Client: My target is the small ribosomal subunit protein bS6 from Spirochaetota: MTKYEMMIVFDEDELAFDQCKEFLYTTLKNSDVKITEEKDMGMKDLAYEINRKKRGHYYLLNIEADSKKLLDVQKLFKISKCVLRYINLNAEE

My starting binder is this nanobody: QVQLVESGGGLVQAGGSLRLSCAASGYTRGIDGMGWYRQAPGKERELVAGIYLFDGDTYYADSVKGRFTISRDNAKNTVYLQMNSLKPEDTAVYYCAADDFRYPDSYYWGQGTQVTVSS

Modelled complex:
């Protein structure tokens, strides 16, 4: 289990925020990811627009996970209507 | 803290090319959005091009699409702006900017590099 800092930018125009949070929690749980801290940062301007969208809902997490299982999580994030952007940074270096 | 250093500005004739570089140094682990703004005298600073370093997505202002290309060197935390088919209207001070995804309300700015396009 490795510690990561995770950021997700949700696209609330497509699906309600509560639906996107449920997708996030289910996806992480199914990959045995442990959430150790989370912070709802709210709606913020994107540095550059993505898919003609200028804002997104930022959600920051500290997690513990197996690196191989996080690859599966990333694949699901890439195809989800909920996720504009996803970053996962190894906190242990 | 993060420091941004621009280079590559100068004087060029219309139709010519320049390549700008921006190197990030310091505590750069969370730097993700990097890009270029420009400001001509008496005008507001405008976003020209940007790149998200973690996934490679790019953005271009309509005024530069097809002429400018932003790219990155992942090994050096460096972003480049290739500017082709330059016009006098591209004359401005070009600023590199970056953000850290962990502190989304904060931007880091370089000192700027002058680009002058003569007719």
């Amino acid at each position: 289990m490795t510690k990561y800092e995770m950021m997700i930018v949700f696209d609330e125009d497509e699906l309600a925020f509560d639906q996107c949070k449920e997708f996030l929690y289910t996806t992480l749980k199914n990959s045995d990811v442990k959430i150790t801290e989370e912070k709802d940062m709210g709606m913020k301007d994107l540095a550059y627009e993505i898919n003609r969208k200028k804002r997104g809902h930022y959600y920051l997490l500290n997690i513990e996970a197996d690196s191989k299982k996080l690859l599966d999580v990333q694949k699901l994030f890439k195809i989800s209507k909920c996720v504009l952007r996803y970053i996962n940074l190894n906190a242990e270096e | 803290q993060v420091q941004l250093v621009e280079s590559g500005g100068g004087l060029v004739q219309a139709g010519g090319s320049l390549r700008l570089s921006c190197a990030a140094s310091g505590y750069t682990r969370g730097i993700d959005g990097m890009g270029w703004y420009r400001q001509a005298p008496g005008k507001e600073r405008e976003l020209v091009a940007g790149i998200y370093l973690f996934d490679g997505d790019t953005y271009y202002a309509d005024s530069v699409k097809g002429r400018f290309t932003i790219s990155r060197d992942n090994a050096k935390n460096t972003v480049y702006l290739q500017m082709n088919s330059l016009k006098p209207e591209d004359t401005a001070v070009y600023y590199c900017a970056a953000d850290d995804f962990r502190y989304p309300d904060s931007y880091y700015w370089g000192q700027g590099t002058q680009v002058t396009v003569s007719s």

Where do they meet?

Consultant: The site spans target strands carrying hydrophobic Met7, Ile87 and Leu89 and charged Glu5, Lys44 and Arg85, plus a loop around Ala47 and Tyr48. All structures and binding effects here come from computation, not measurement. Each variant makes substitutions in the nanobody and is compared with the best so far, the working design.

Client: Does p.Tyr107Trp weaken or strengthen the association?

Consultant: It is predicted to do neither. In CDR3, Tyr107 only grazes target Ala47. The larger tryptophan rests against it, but without evident benefit, so the tyrosine stays.

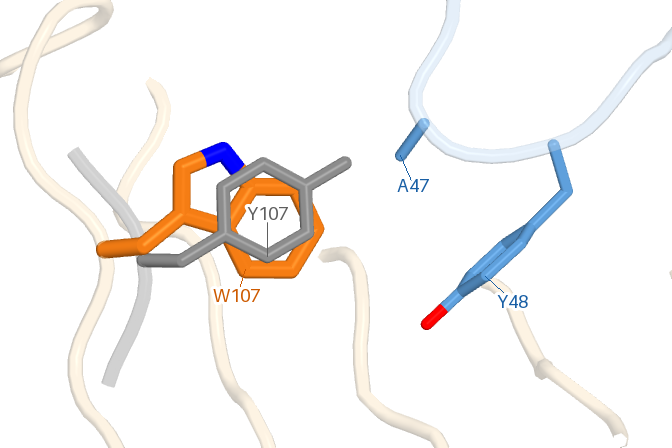
The p.Tyr107Trp substitution beside target Ala47 and Tyr48, with the old side chain gray, the new one orange and target residues blue. Here and below, any dashes link polar atoms that lie close in one sampled model; the description keeps to bonds found in a majority of the models.

Client: True or false: p.Pro104Trp changes binding very little.

Consultant: False; predicted binding deteriorates. Pro104 in CDR3 lies against target Met41, Lys44 and Tyr58. The variant cannot be placed reliably, so I can only infer that a compact, rigid ring fits better than a bulky indole.

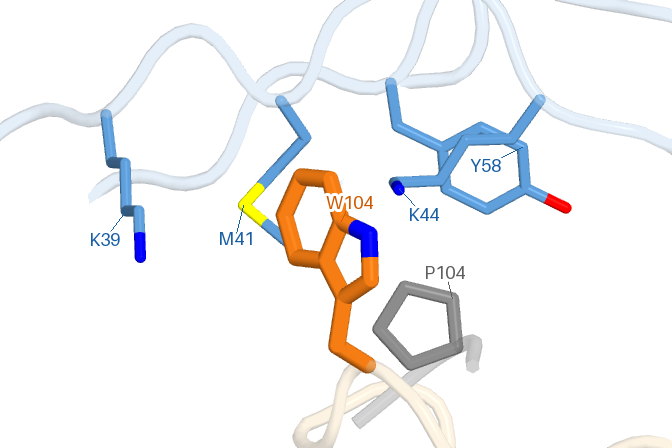
The p.Pro104Trp variant overlaid on the earlier pose, near target Met41, Lys44 and Tyr58.

Client: Does p.Phe54Gly strengthen the nanobody's hold?

Consultant: No, modelled binding gets weaker. Phe54 in CDR2 covers target Ile87 and Leu89. The new arrangement is uncertain, but glycine has no side chain and presumably leaves that hydrophobic patch exposed.

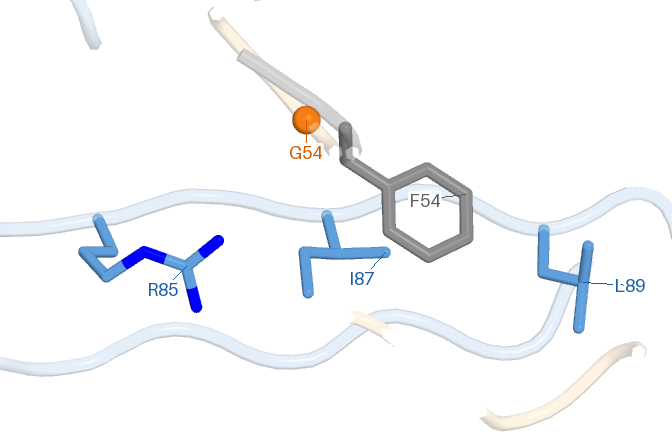
The p.Phe54Gly variant overlaid on the earlier pose, near target Ile87 and Leu89.

Client: Does p.Asp32Gly weaken or strengthen the association?

Consultant: It is predicted to weaken it. Asp32 in CDR1 forms a salt bridge with target Arg85 and touches Ile87. No dependable structure emerges, though losing the charge pair is a likely cause.

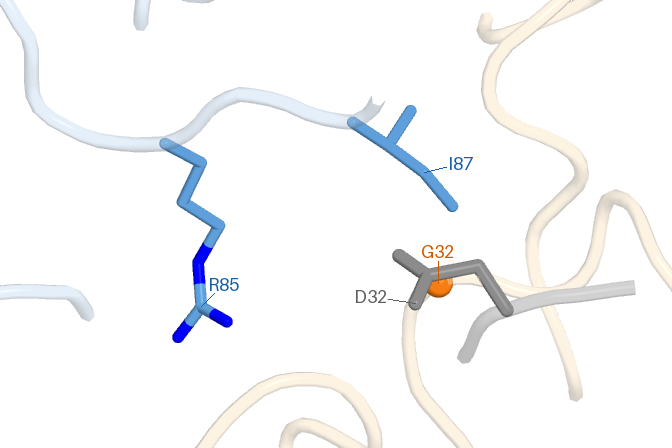
The p.Asp32Gly substitution beside target Arg85 and Ile87.

Client: True or false: p.Arg102Glu makes little difference.

Consultant: False; computed binding deteriorates. Arg102 in CDR3 pairs with target Glu5. The variant's contacts are unresolved, but reversing the charge would plausibly turn attraction into repulsion.

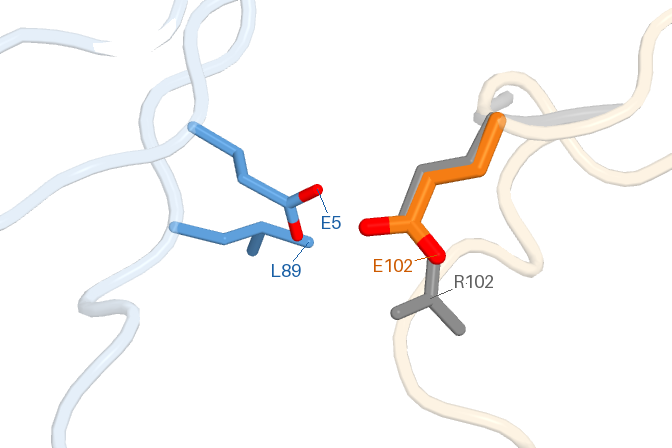
The p.Arg102Glu substitution near target Glu5 and Leu89.

Client: Does p.Ile51Pro/p.Phe101Trp strengthen the hold?

Consultant: No, predicted binding gets far weaker, with no trustworthy placement. Ile51 in CDR2 merely brushes target Tyr48, while Phe101 in CDR3 sits on target Met7, Ile87 and Leu89. Proline may distort the backbone, or tryptophan may crowd the patch; I cannot separate the two.

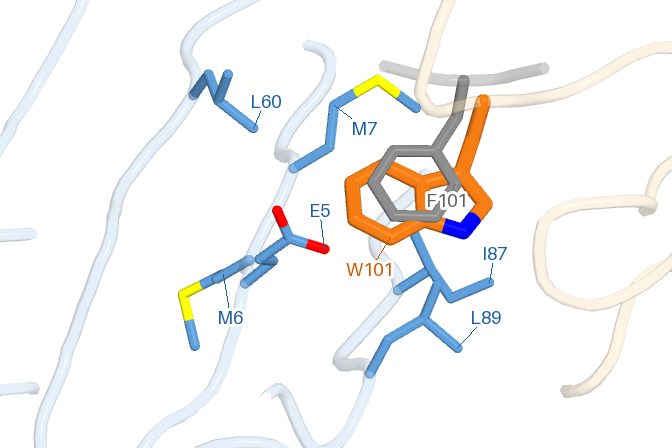
The p.Phe101Trp substitution among target Met7, Ile87 and Leu89.

Client: Does p.Phe101Leu weaken or strengthen the association?

Consultant: It weakens it in the prediction, and leaves the geometry unclear. Leucine is still hydrophobic, but may not span target Met7, Ile87 and Leu89 as phenylalanine does. Shape seems to matter here too.

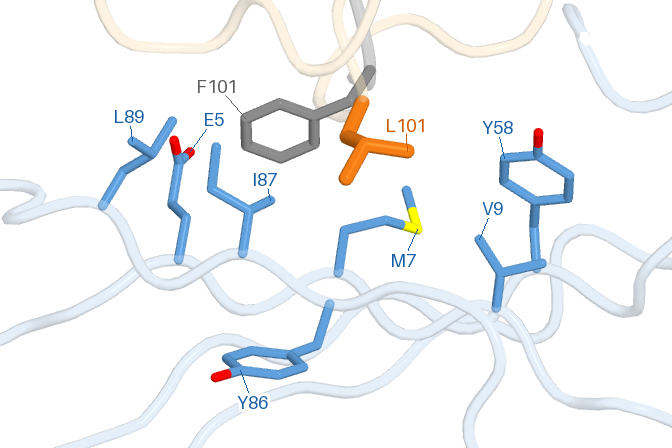
The p.Phe101Leu substitution among target Met7, Ile87 and Leu89.

Client: True or false: p.Asp32Phe hardly changes binding.

Consultant: False; modelled binding deteriorates sharply. Phenylalanine cannot replace the salt bridge to target Arg85, and its bulk may add a clash, although there is no reliable structure to show one.

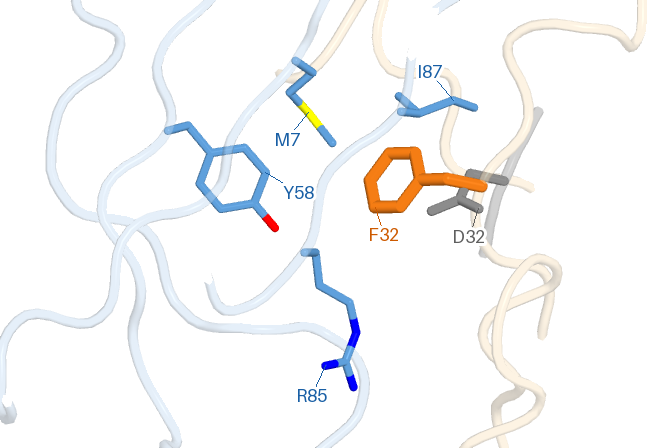
The p.Asp32Phe substitution near target Arg85 and Ile87.

Client: Does p.Phe54Leu tighten the hold?

Consultant: No, binding is expected to weaken. Where leucine ends up is uncertain, but a broad aromatic face probably covers target Ile87 and Leu89 better than a branched chain.

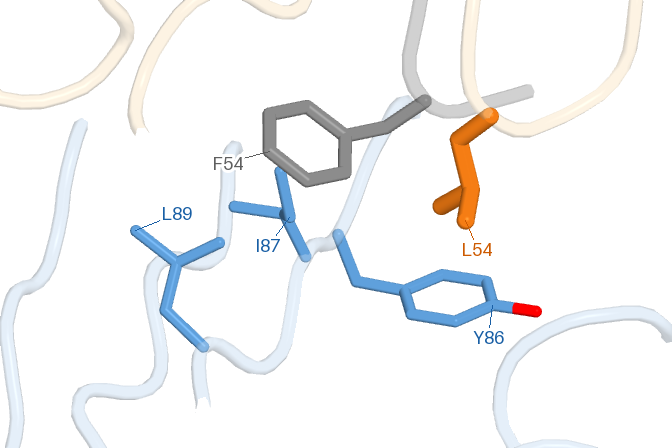
The p.Phe54Leu substitution beside target Ile87 and Leu89.

Client: Does p.Arg102Ile/p.Asp105Glu weaken or strengthen the association?

Consultant: It weakens the predicted association. The original CDR3 residues form salt bridges with target Glu5 and Lys44, respectively. Isoleucine removes one charge, and glutamate carries the other on a longer arm. With both changed and no settled pose, I cannot divide the blame.

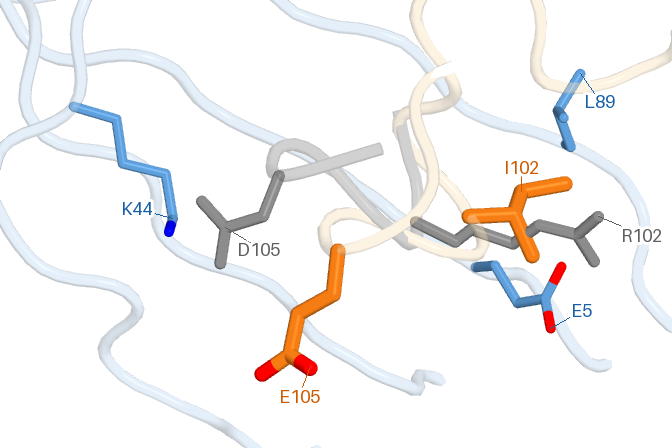
The p.Arg102Ile/p.Asp105Glu substitutions near target Glu5 and Lys44.

Client: True or false: p.Asp99Asn/p.Tyr107Trp changes binding very little.

Consultant: False; predicted binding improves greatly, and this becomes the working design. Both original CDR3 residues only skim target Ala47. Now Trp107 lies against target Ala47 and Tyr48, and binder Asp105 adds packing against target Lys44. Asn99 makes no lasting contact with the target.

Since p.Tyr107Trp alone is neutral, the gain appears to need Asn99, by itself or together with tryptophan. Removing a charge near the interface might help, but the contacts do not fully explain the effect.

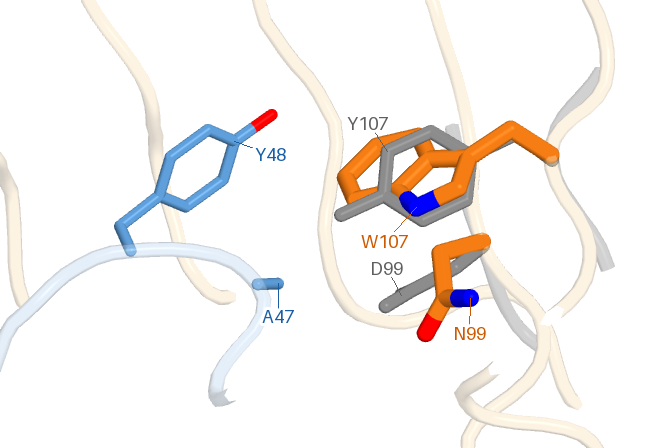
The p.Asp99Asn/p.Tyr107Trp substitutions near target Ala47 and Tyr48.

Client: Does p.Phe54Met strengthen this design's hold?

Consultant: No, computed binding gets weaker. Methionine keeps the contact with target Leu89 but loses Ile87. Like glycine and leucine, it suggests that the phenylalanine ring is better at covering both.

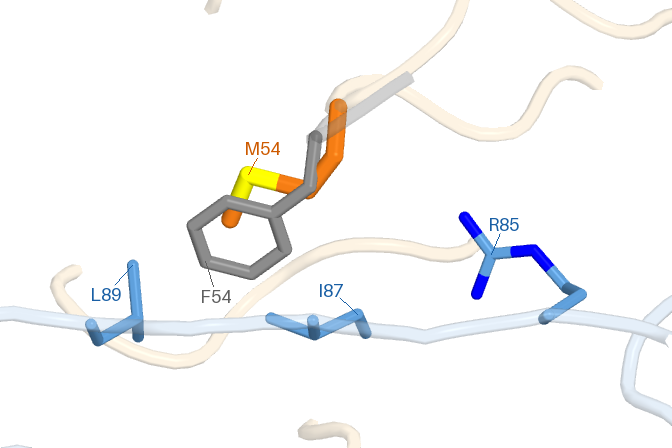
The p.Phe54Met substitution beside target Ile87 and Leu89.

Client: Does p.Asp32Gly/p.Ile51Leu weaken or strengthen the association?

Consultant: It is predicted to weaken it greatly, with no credible pose. Glycine again removes the partner of target Arg85, which is already costly in the starting design. Ile51 scarcely meets target Tyr48, and leucine's share of the loss is unknown.

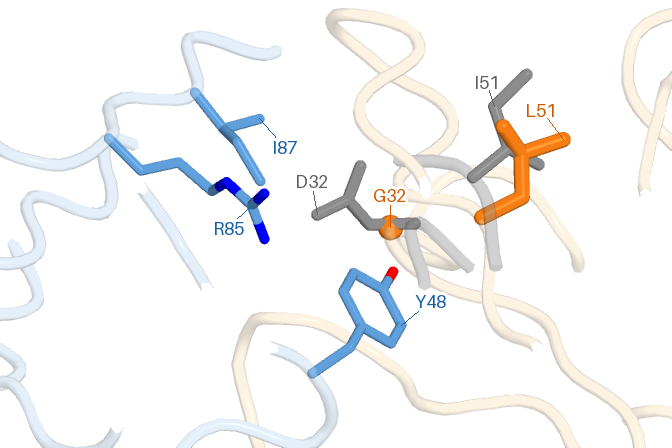
The p.Asp32Gly/p.Ile51Leu substitutions with target Tyr48, Arg85 and Ile87.

Client: True or false: p.Gly30Arg/p.Gly50Leu makes little difference.

Consultant: True, as modelled, so neither is kept. The glycines have only glancing contact with target Leu89 and Tyr48, respectively. Arg30 in CDR1 gains a salt bridge to target Glu5, and Leu50 in CDR2 leans on target Tyr48. However, binder Arg29 loses its own bridge to Glu5, and binder Met34 and Gly35 lose backbone hydrogen bonds to Tyr48. The gains and losses may cancel.

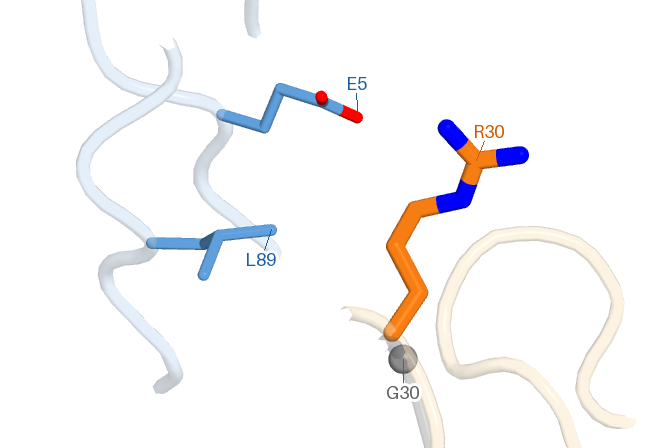
The p.Gly30Arg substitution near target Glu5 and Leu89.

Client: Does p.Asp32Ser/p.Arg102Asn strengthen the hold?

Consultant: No, predicted binding gets far weaker. Asp32 pairs with target Arg85, while Arg102 pairs with target Glu5 and touches Leu60. The new contacts are uncertain, but neutral polar groups are probably poor stand-ins for these charges.

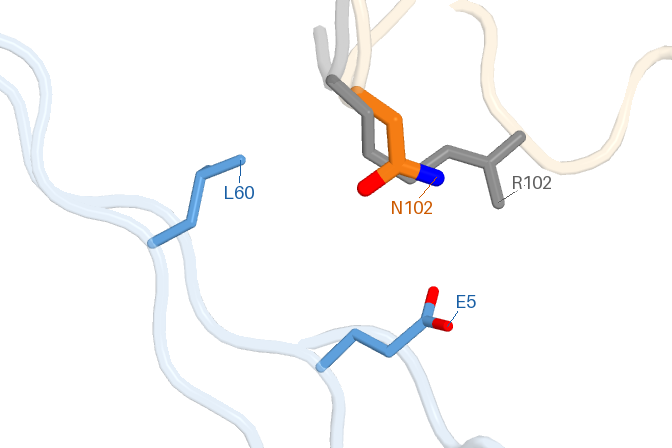
The p.Arg102Asn substitution beside target Glu5 and Leu60.

Client: Does p.Gly50Pro weaken or strengthen the association?

Consultant: It greatly weakens the computed association. Proline meets target Tyr48 more fully than glycine, and binder Arg29 and Asp57 gain hydrogen bonds. The Arg29 salt bridge and the Met34 and Gly35 hydrogen bonds disappear, but they also do in the tolerated Leu50 variant, so those losses alone do not explain it. Proline may strain the nanobody's backbone.

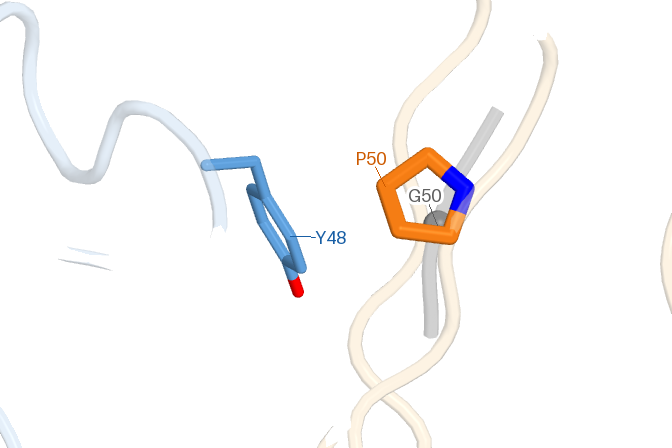
The p.Gly50Pro substitution beside target Tyr48.

Client: True or false: p.Gly33Tyr/p.Met34Leu changes binding very little.

Consultant: True in the prediction, and the working design stands. In CDR1, Tyr33 presses on target Ala47 and Tyr48, which glycine hardly reaches. Backbone hydrogen bonds to Tyr48 shift from binder positions 34 and 35 to 52 and 57, and framework Leu47 loses contact with it. This looks like an even trade.

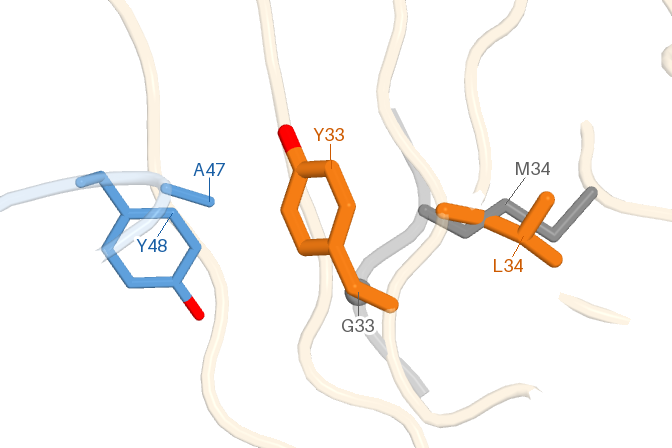
The p.Gly33Tyr/p.Met34Leu substitutions near target Ala47 and Tyr48.

Client: Does p.Gly35Lys strengthen the hold?

Consultant: Yes, it strengthens predicted binding and joins the working design. Gly35 in CDR1 offers a backbone hydrogen bond to target Tyr48. Lysine instead lies against target Ala47 and hydrogen-bonds to its backbone, so a long chain with a donor at its tip seems to suit this loop.

Binder Tyr52 and Asp57 now use their backbones to bond with target Tyr48, while binder Met34 lets go. Binder Arg29 gives up its bridge to target Glu5 and settles against Glu93.

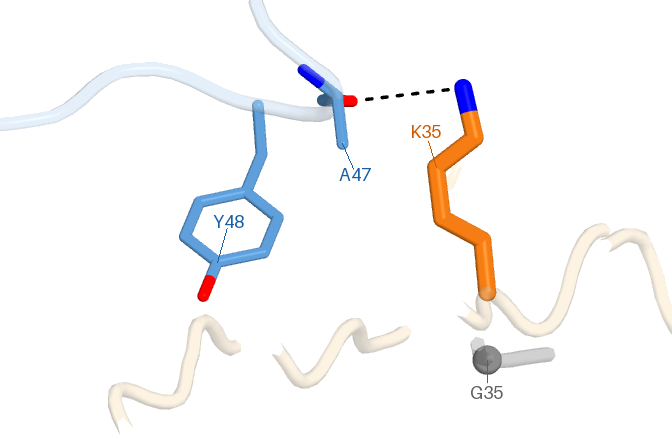
The p.Gly35Lys substitution beside target Ala47 and Tyr48.

Client: Does p.Arg29Asn/p.Pro104Phe weaken or strengthen the association?

Consultant: It is expected to weaken it greatly. Arg29 in CDR1 touches target Leu89, bonds to the backbone of Asn90 and pairs with Glu93, while Pro104 rests on target Lys44 and Tyr58. Asparagine lacks arginine's reach and charge, and phenylalanine may be too bulky, like tryptophan. The pose is unresolved, and either could be responsible.

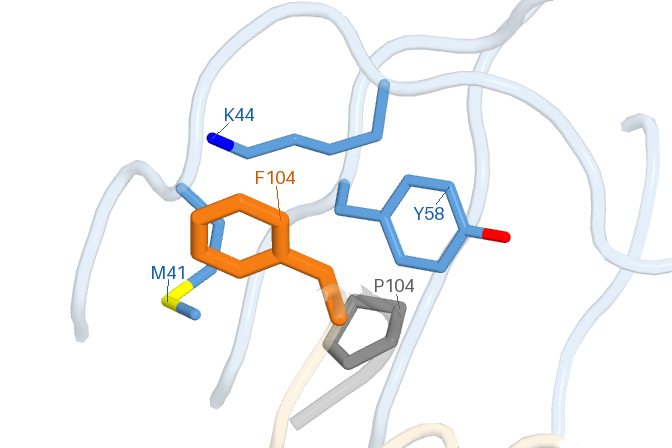
The p.Pro104Phe substitution near target Met41, Lys44 and Tyr58.

Client: Which design comes out best overall?

Consultant: The one carrying p.Gly35Lys/p.Asp99Asn/p.Tyr107Trp. It is predicted to bind far better than the start, with a confidently modelled interface: QVQLVESGGGLVQAGGSLRLSCAASGYTRGIDGMKWYRQAPGKERELVAGIYLFDGDTYYADSVKGRFTISRDNAKNTVYLQMNSLKPEDTAVYYCAANDFRYPDSWYWGQGTQVTVSS

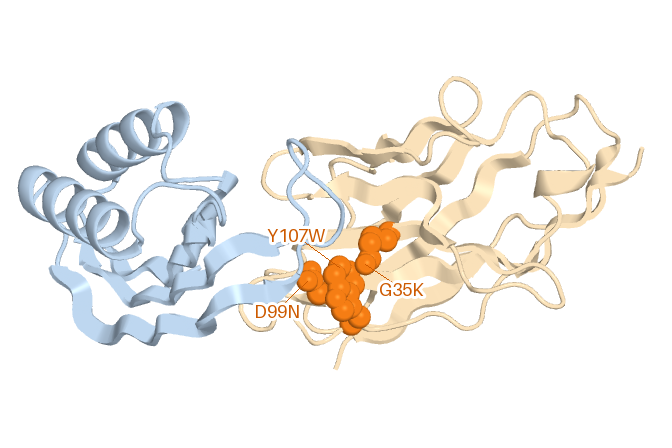
The final complex, with the target pale blue, the binder pale orange and side chains that differ from the start as orange spheres.

Client: What does this target want from a binder?

Consultant: The predictions favor phenylalanines at binder positions 54 and 101, covering the hydrophobic patch of target Met7, Ile87 and Leu89. Around it they favor complementary charges, with binder Asp32 facing target Arg85 and binder Arg102 facing target Glu5. Binder Arg29, Asp55 and Asp105 also pair with target Glu93, Arg85 and Lys44, respectively, though no variant isolates their contributions.

At the target's Ala47 and Tyr48 loop, which binder Tyr52, Asp57 and Tyr59 contact, the favored additions are Lys35 and the combination of Asn99 with Trp107. Compact proline is preferred at binder position 104.

The predictions argue against removing the charges at binder positions 32 and 102, replacing either phenylalanine, putting large aromatics at 32 or 104, and introducing proline at 50 or possibly 51.